Side-chain swaps in a minibinder against Deinococcus DinB

The site on the damage-inducible protein DinB from Deinococcus posed a mixed chemical problem. Its loops were crowded with acidic and basic side chains, which lay beside tryptophans, aliphatic residues and a group of helical histidines. A binder had to cover the nonpolar surface while accommodating charges of both signs.

The target sequence was: MNVREYYTYLSGAREELWNFLRALPEADLGRPLIEDGDRFRCIKDLVLHVIDVEDHWLHDVARGGQGVSARYPHDWVRPRAEEYALPWILQYGGEVQERTRAFLASGPDLAARVRLIRDDPQGETVTLDALLWHVMTHEVRHAAQVSLLIRLLGHTPPWLDFLRFVRPQPAPAQG

The starting design, a three-helix minibinder of 63 residues, was: MRLRKNVRYYLRKLRRYFRRQPPEDEETPDARELRSFLDRLSRVRNDDEAREVIEELIIFVYQ

The predicted pose of the binder on its target:
Amino acid sequence: MNVREYYTYLSGAREELWNFLRALPEADLGRPLIEDGDRFRCIKDLVLHVIDVEDHWLHDVARGGQGVSARYPHDWVRPRAEEYALPWILQYGGEVQERTRAFLASGPDLAARVRLIRDDPQGETVTLDALLWHVMTHEVRHAAQVSLLIRLLGHTPPWLDFLRFVRPQPAPAQG
Amino acid sequence: MRLRKNVRYYLRKLRRYFRRQPPEDEETPDARELRSFLDRLSRVRNDDEAREVIEELIIFVYQ
């Protein structure tokens, strides 16, 4: 499975999670269930963080300053999601998702090297393929944290397993 | 230093974080790590030092 096919799964699963979250009370989404004293304390913190990471790596870094977070201002290090409602967070996420879909559809060279610090000719590079996998696997980890928080709030999280989203394969031809 | 704008950008973000935090947040593990990054970033003397701090900071923040 290539990165384009996996992003199709990931974005579909993400949309199911986003739709589920829209039905939850805003107070539940902002409830600080993780007590780290700094960041990632609630569902909204994690959802915003996931969107930030995709925007940063794919649009600010890989696409050269084309991140959209300036249109959705919030604290980079500790986004205080209690100051932002879920619809605003998902509007940002929707724009990031649409830009990633357009980027992938444009057929970018997955072997191209991307510098981790923009405008640093001596800096380390990774392939665009590796960076896409980094962003996607990062989201899977945090989606598991969100699912745990949903359970702690007394709800059953949506079923986001990869097998639920794979397209049925035709039976092999009989030879 | 070629990375002077990057250093300034991340210094600004870190300073904004500490302006918004209650004093007790300085004692959390995350706040201690971020204060360490702020101190280190303010003392970088060249691109190699700046790169090391910025790469570690980005990894810490976006994990």

All structures and binding outcomes described here were computed predictions of the interface and its quality, and none was tested by experiment. At each step a script made one or two swaps in the incumbent, the best design up to that point, and the variant was compared with it.

Step 1 combined R16Y in helix 1 with V61E in helix 3 and was predicted to weaken binding. Binder R16 had only grazed target D75, whereas the tyrosine lay against D75 and W76. Position 61 kept its backbone hydrogen bond to target R39 but traded packing on W76 for a salt bridge with R78, and binder L57 also lost contact with W76. The new salt bridge may have been poor compensation for aliphatic cover on the tryptophan, although neither swap was isolated.

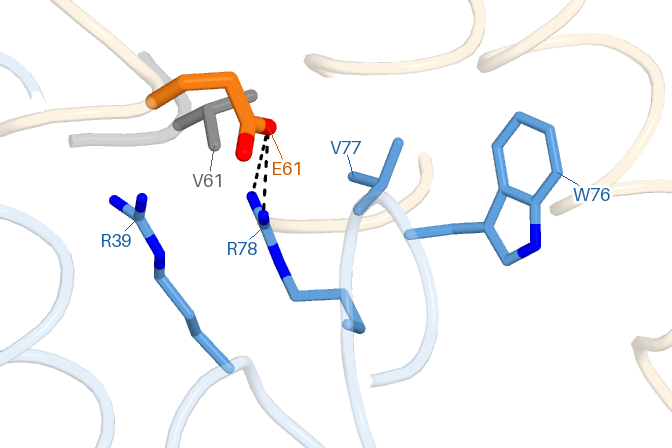
V61E is shown with target R39, W76, V77 and R78, with the old side chain in gray, the new one in orange and target residues in blue. Here and below, any dashes link polar atoms that lie close in one sampled model; some don't hold up in repeat predictions, and the text doesn't count them.

Step 2 made R16F and R51K, and the variant was inferior by the score. The phenylalanine only brushed target H74 and D75. In helix 3, R51 had formed a salt bridge with target D120 and rested against Q122 and G123, while the lysine touched I117 instead. Loss of the ion pair was a plausible cost, with the share of R16F unknown.

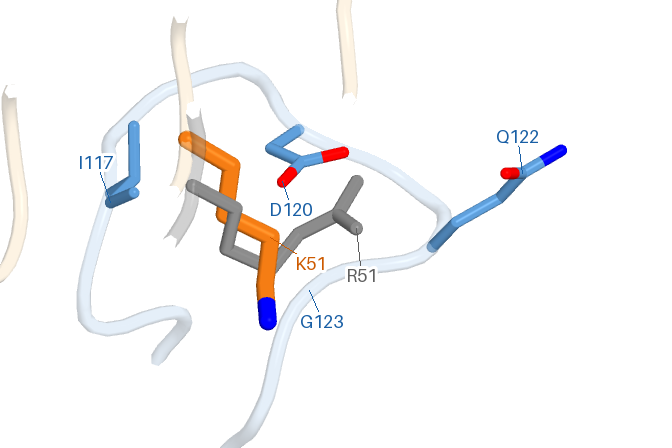
R51K is shown with target I117, D120, Q122 and G123.

In step 3, L57R in helix 3 was expected to reduce affinity greatly. The leucine had packed against target W76, and with arginine the binder could not be placed reliably. A long, charged side chain probably suited this nonpolar contact poorly.

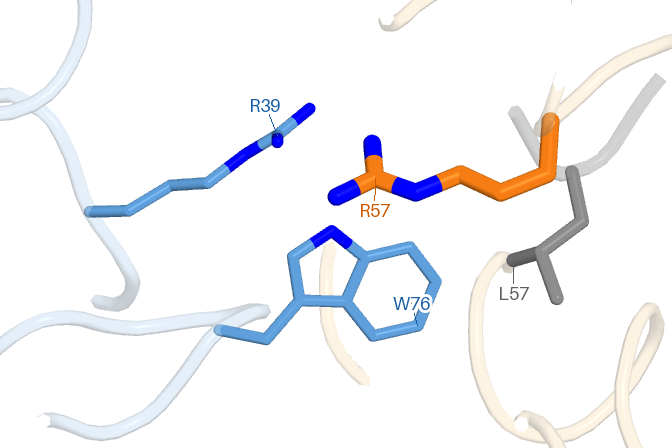
L57R is overlaid on the earlier design's pose beside target R39 and W76.

Step 4 paired T28I with R51M and was predicted to bind far worse. Binder T28, in the loop after helix 1, had touched target G37. No dependable complex emerged, so the new contacts were unknown. Methionine has no charge with which to replace the salt bridge to target D120, but either swap could have been responsible.

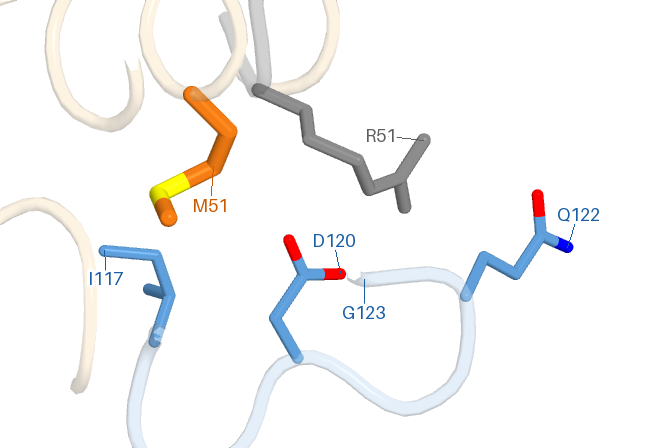
R51M is shown with target I117, D120, Q122 and G123.

Step 5 introduced R51D alone, which was far inferior by the score. The aspartate sat against target D120, replacing an attraction with two neighboring negative charges. The binder's N-terminal region also let go: R2 lost target P121, L3 lost D120, and N6 lost its hydrogen bond to the R118 backbone. This suggested that the arginine helped hold the whole target loop against the binder.

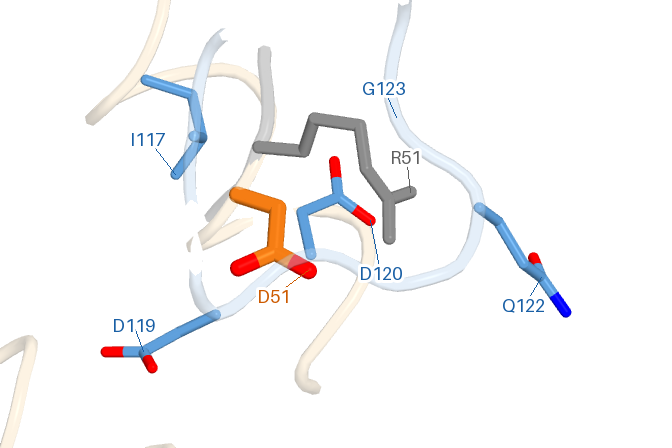
R51D is shown with target I117, D119, D120, Q122 and G123.

Step 6 made E55Q and Y62F, both in helix 3, and left predicted binding about unchanged. The glutamine still rested on target I117 and removed a negative charge near E124. The phenylalanine kept the ring contacts with target V53, H56 and W76 and added D52, but the hydrogen bonds to W76 and H138 disappeared, as did binder L57's contact with W76. A gain and a loss may have cancelled. The starting design remained the incumbent.

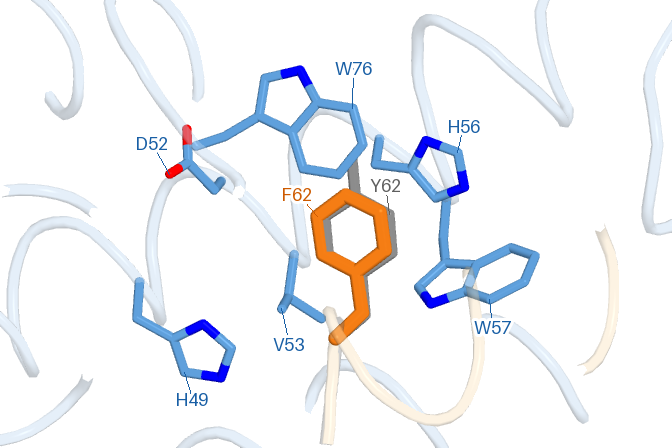
Y62F is shown with target H49, D52, V53, H56, W57 and W76.

In step 7, N6H in helix 1 was predicted to strengthen binding, and the variant became the incumbent. Histidine preserved the asparagine's hydrogen bond to the backbone of target R118 and added packing against I117. Elsewhere, binder E55 gained a hydrogen bond to the target E124 backbone and Y62 reached target D52, while Q63 lost its bond to target H142. The imidazole probably suited this loop because it offered both a polar group and a flat packing surface.

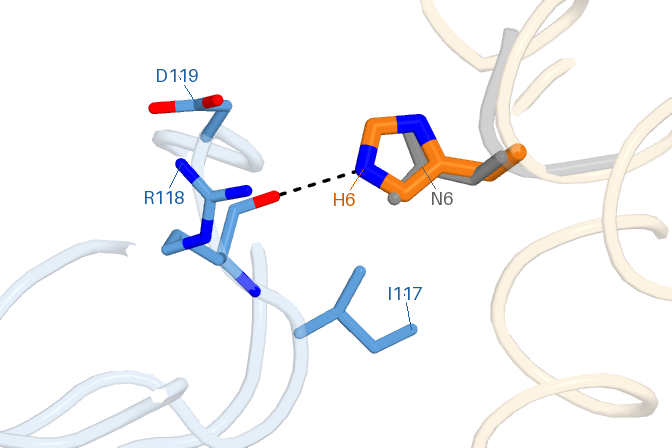
N6H is shown with target I117, R118 and D119.

Step 8 tested R51K by itself, and the variant was predicted to bind much worse. The arginine's salt bridge with target D120 and its packing on D120 and Q122 gave way to a contact with G123. Positive charge alone was evidently insufficient, and the reach and broad hydrogen-bonding edge of the guanidinium group probably mattered.

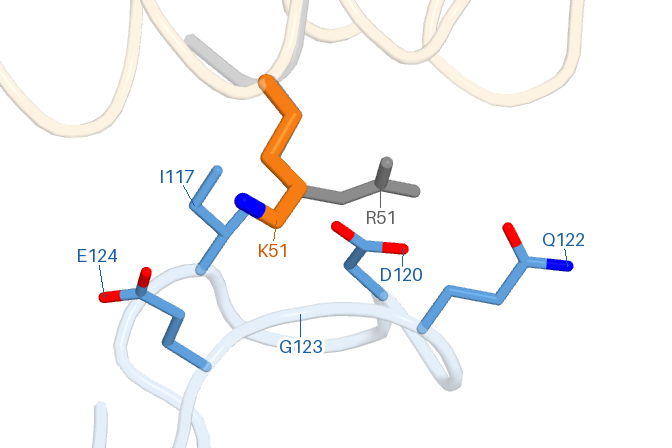
R51K is shown with target I117, D120, Q122, G123 and E124.

Step 9, L57Q, was far inferior by the score. Leucine had again lain against target W76, and the variant yielded no trustworthy arrangement of the complex. Since a neutral polar residue fared poorly, as arginine had, the position appeared to need hydrophobic character, whether for the tryptophan or for the binder's own fold.

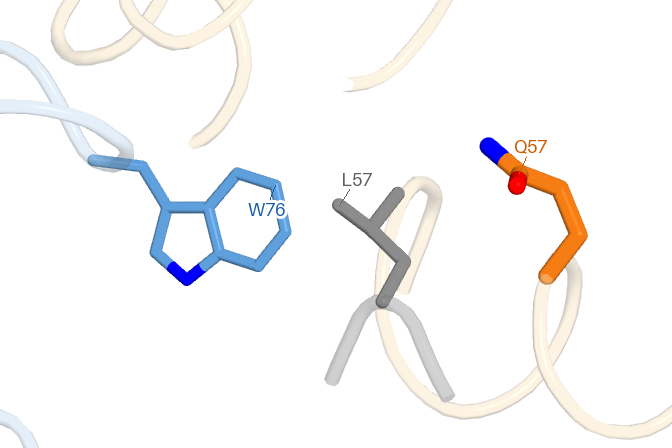
L57Q is overlaid on the earlier design's pose beside target W76.

H6D, in step 10, was expected to reduce affinity. The aspartate lost the hydrogen bond to the target R118 backbone and scarcely reached I117. A new salt bridge from binder D25 to target R78 did not make up the difference. A short carboxylate was probably a poor match for a target loop already rich in acids.

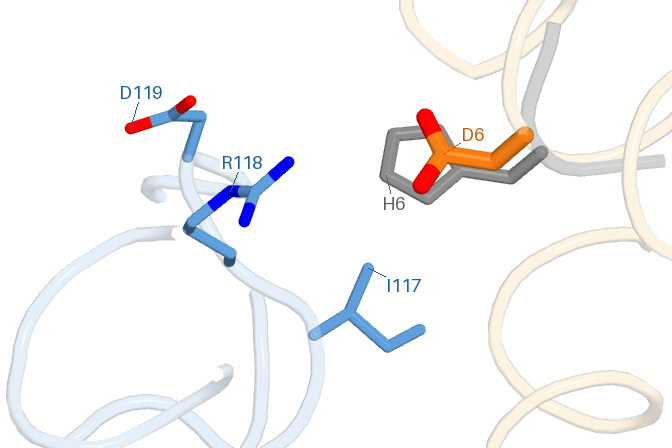
H6D is shown with target I117, R118 and D119.

Step 11 combined F60W and V61Q near the end of helix 3 and was predicted to weaken binding. Both original residues had hydrogen bonded to target R39 through their backbones. The tryptophan instead leaned on R39, while the glutamine bonded to R39 and the W76 backbone and still packed on W76. Binder D30 lost its salt bridge with R39, so a disturbed network around that arginine may have outweighed the new contacts.

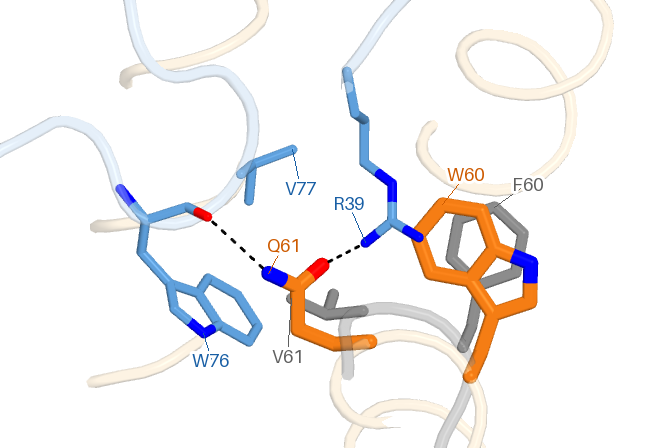
V61Q and F60W are shown with target R39, W76 and V77.

Step 12 made R20Q in helix 1 and D30V in helix 2, a pair that was inferior by the score. R20 had formed salt bridges with target D75 and E83 and a backbone hydrogen bond to R80, whereas glutamine only skimmed D75 and R80. The valine stayed against target R39 without the aspartate's salt bridge. Both swaps relieved a like-charge pairing, with target R80 and D38 respectively, but the lost ion pairs seemed to count for more.

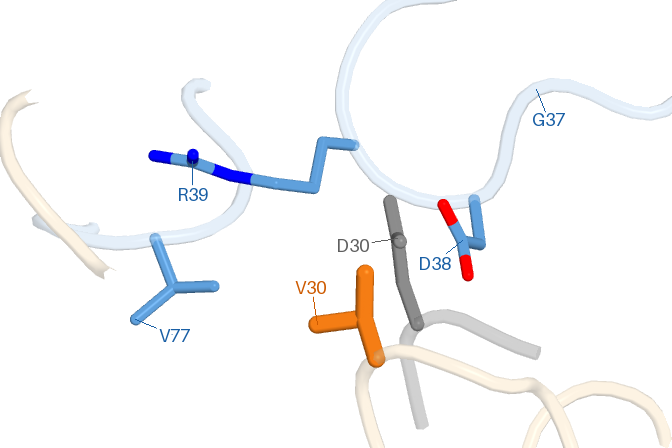
D30V is shown with target G37, D38, R39 and V77.

With L14K and Q63G, step 13 was predicted to bind far worse. L14 in helix 1 had made marginal contact with target V77, and the terminal Q63 had bonded through its backbone to target H49. The variant had no reliable placement to inspect. Lysine might have disrupted packing between the binder's helices, or glycine might have loosened its terminus.

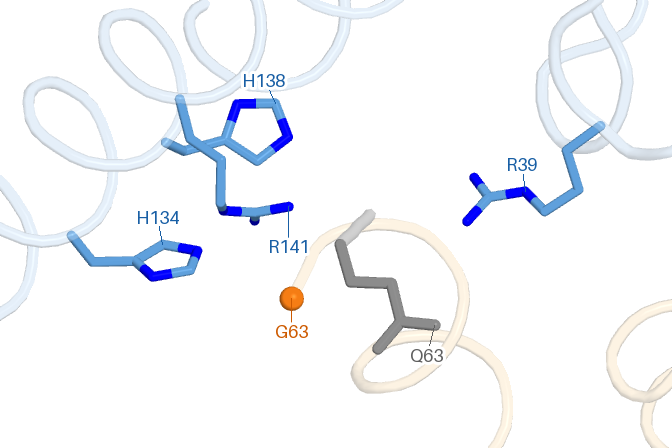
Q63G is shown with target R39, H134, H138 and R141.

Step 14 placed H6I and K13I in helix 1 and was about level by the score, so the incumbent stayed. I6 lacked the hydrogen bond to target R118 and hardly met I117, while I13 lay on W76 as the lysine had. Binder L34, L57 and Y62 lost packing on target V77, W76 and D52, respectively. The contacts did not explain why these losses were tolerated, and the result cautioned against treating the R118 bond as essential.

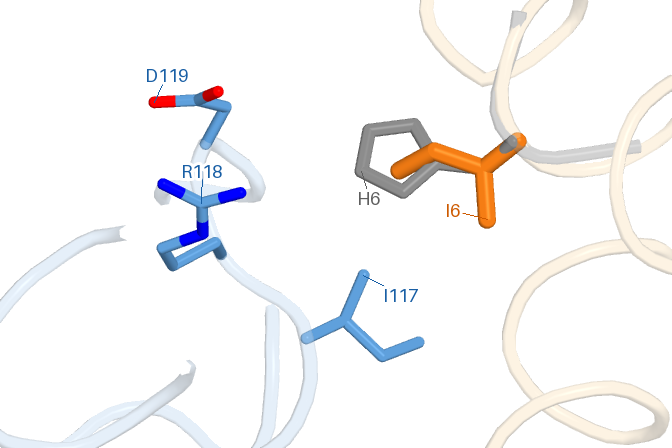
H6I is shown with target I117, R118 and D119.

In step 15, L3Q in the N-terminal loop was expected to reduce affinity sharply. Leucine had rested against target D120, but glutamine found no lasting partner, and binder H6 lost its hydrogen bond to target R118. The leucine may therefore have helped seat the start of helix 1 against the target loop.

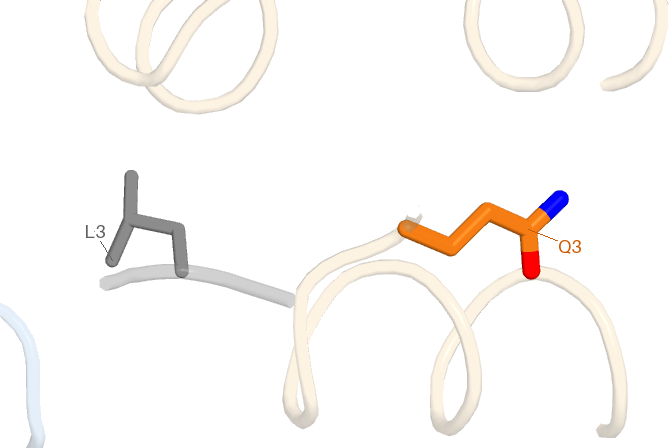
L3Q is shown with the old binder overlaid on the new pose and no target residue near enough to be drawn.

Step 16 combined E26A with E55Q and was expected to enhance affinity, so both swaps passed into the incumbent. Loop position 26 made no persistent target contact before or after. E55 had bonded to the target E124 backbone while lying near the negative charges of D120 and E124. Glutamine kept the packing on I117 and hydrogen bonded to E124 without that repulsion, and binder Q63 regained its bond to target H142. Charge relief at position 55 was a reasonable explanation, but E55Q was never tested alone and had brought no net gain alongside Y62F.

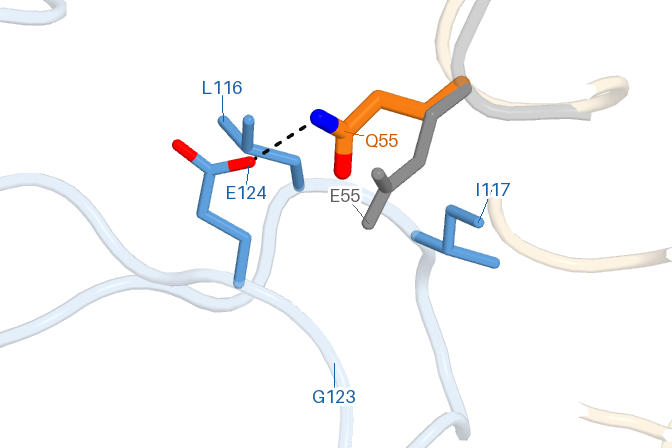
E55Q is shown with target L116, I117, G123 and E124.

Step 17 made D25E and Y62F, and the variant was predicted to bind worse. Loop residue D25 had sat near the like charge of target D38, whereas the longer glutamate formed a salt bridge with R41. F62 repeated the pattern of step 6, keeping its ring contacts but losing the hydrogen bonds to target W76 and H138. Binder L57 again parted from W76, and binder R16 lost a salt bridge with target D75. The recurrence pointed to a role for the tyrosine hydroxyl, though no variant isolated it.

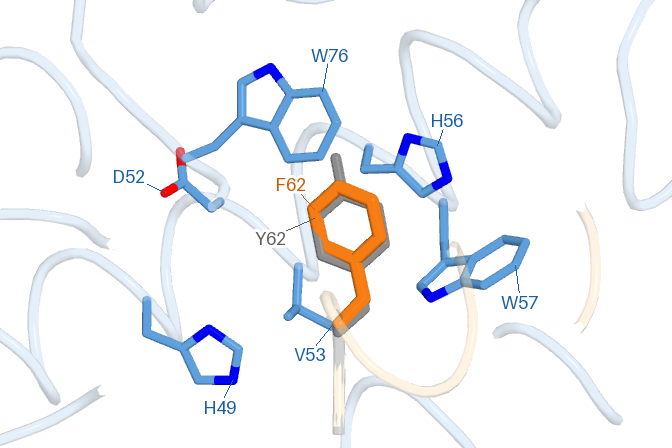
Y62F is shown with target H49, D52, V53, H56, W57 and W76.

Step 18 paired D25P with Q55R and was inferior by the score. Proline removed the charge near target D38 and made no stable contact. The arginine formed a salt bridge with target E124 but gave up the glutamine's packing on I117. That packing may have been worth more than the ion pair, or proline may have strained the binder's loop.

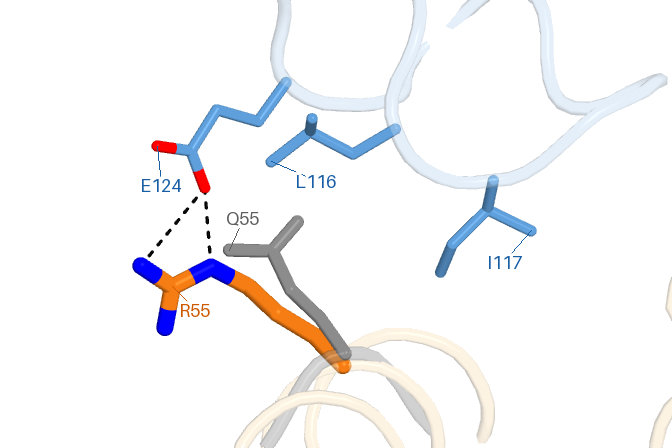
Q55R is shown with target L116, I117 and E124.

The best design overall was the incumbent from step 16, which carried N6H, E26A and E55Q. It was predicted to bind far better than the starting design, and its interface was modelled with confidence.

Its sequence was: MRLRKHVRYYLRKLRRYFRRQPPEDAETPDARELRSFLDRLSRVRNDDEAREVIQELIIFVYQ

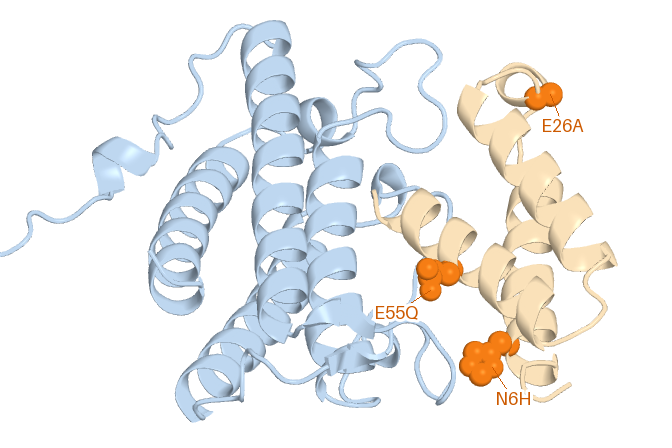
The whole final complex is shown with the target in pale blue, the binder in pale orange and the side chains changed by N6H, E26A and E55Q as orange spheres.

Along the acidic target loop from I117 to E124, the predictions favored a binder with arginine at 51 to pair with D120, leucine at 3 to pack on it, and histidine at 6 to combine packing with a backbone hydrogen bond. Neutral glutamine at 55, facing target I117 and E124, was favored in company with alanine at 26. Around target W76 they favored leucine at 57 and, on the less certain evidence of paired swaps, valine at 61 and a hydrogen-bonding tyrosine at 62. Paired swaps likewise supported keeping the salt bridges from binder R20 to target D75 and E83 and from binder D30 to target R39. The predictions weighed most clearly against aspartate at 6 or 51, lysine in place of R51, and polar replacements for the leucines at 3 and 57. Variants that gained a salt bridge while giving up existing packing were also predicted to bind worse.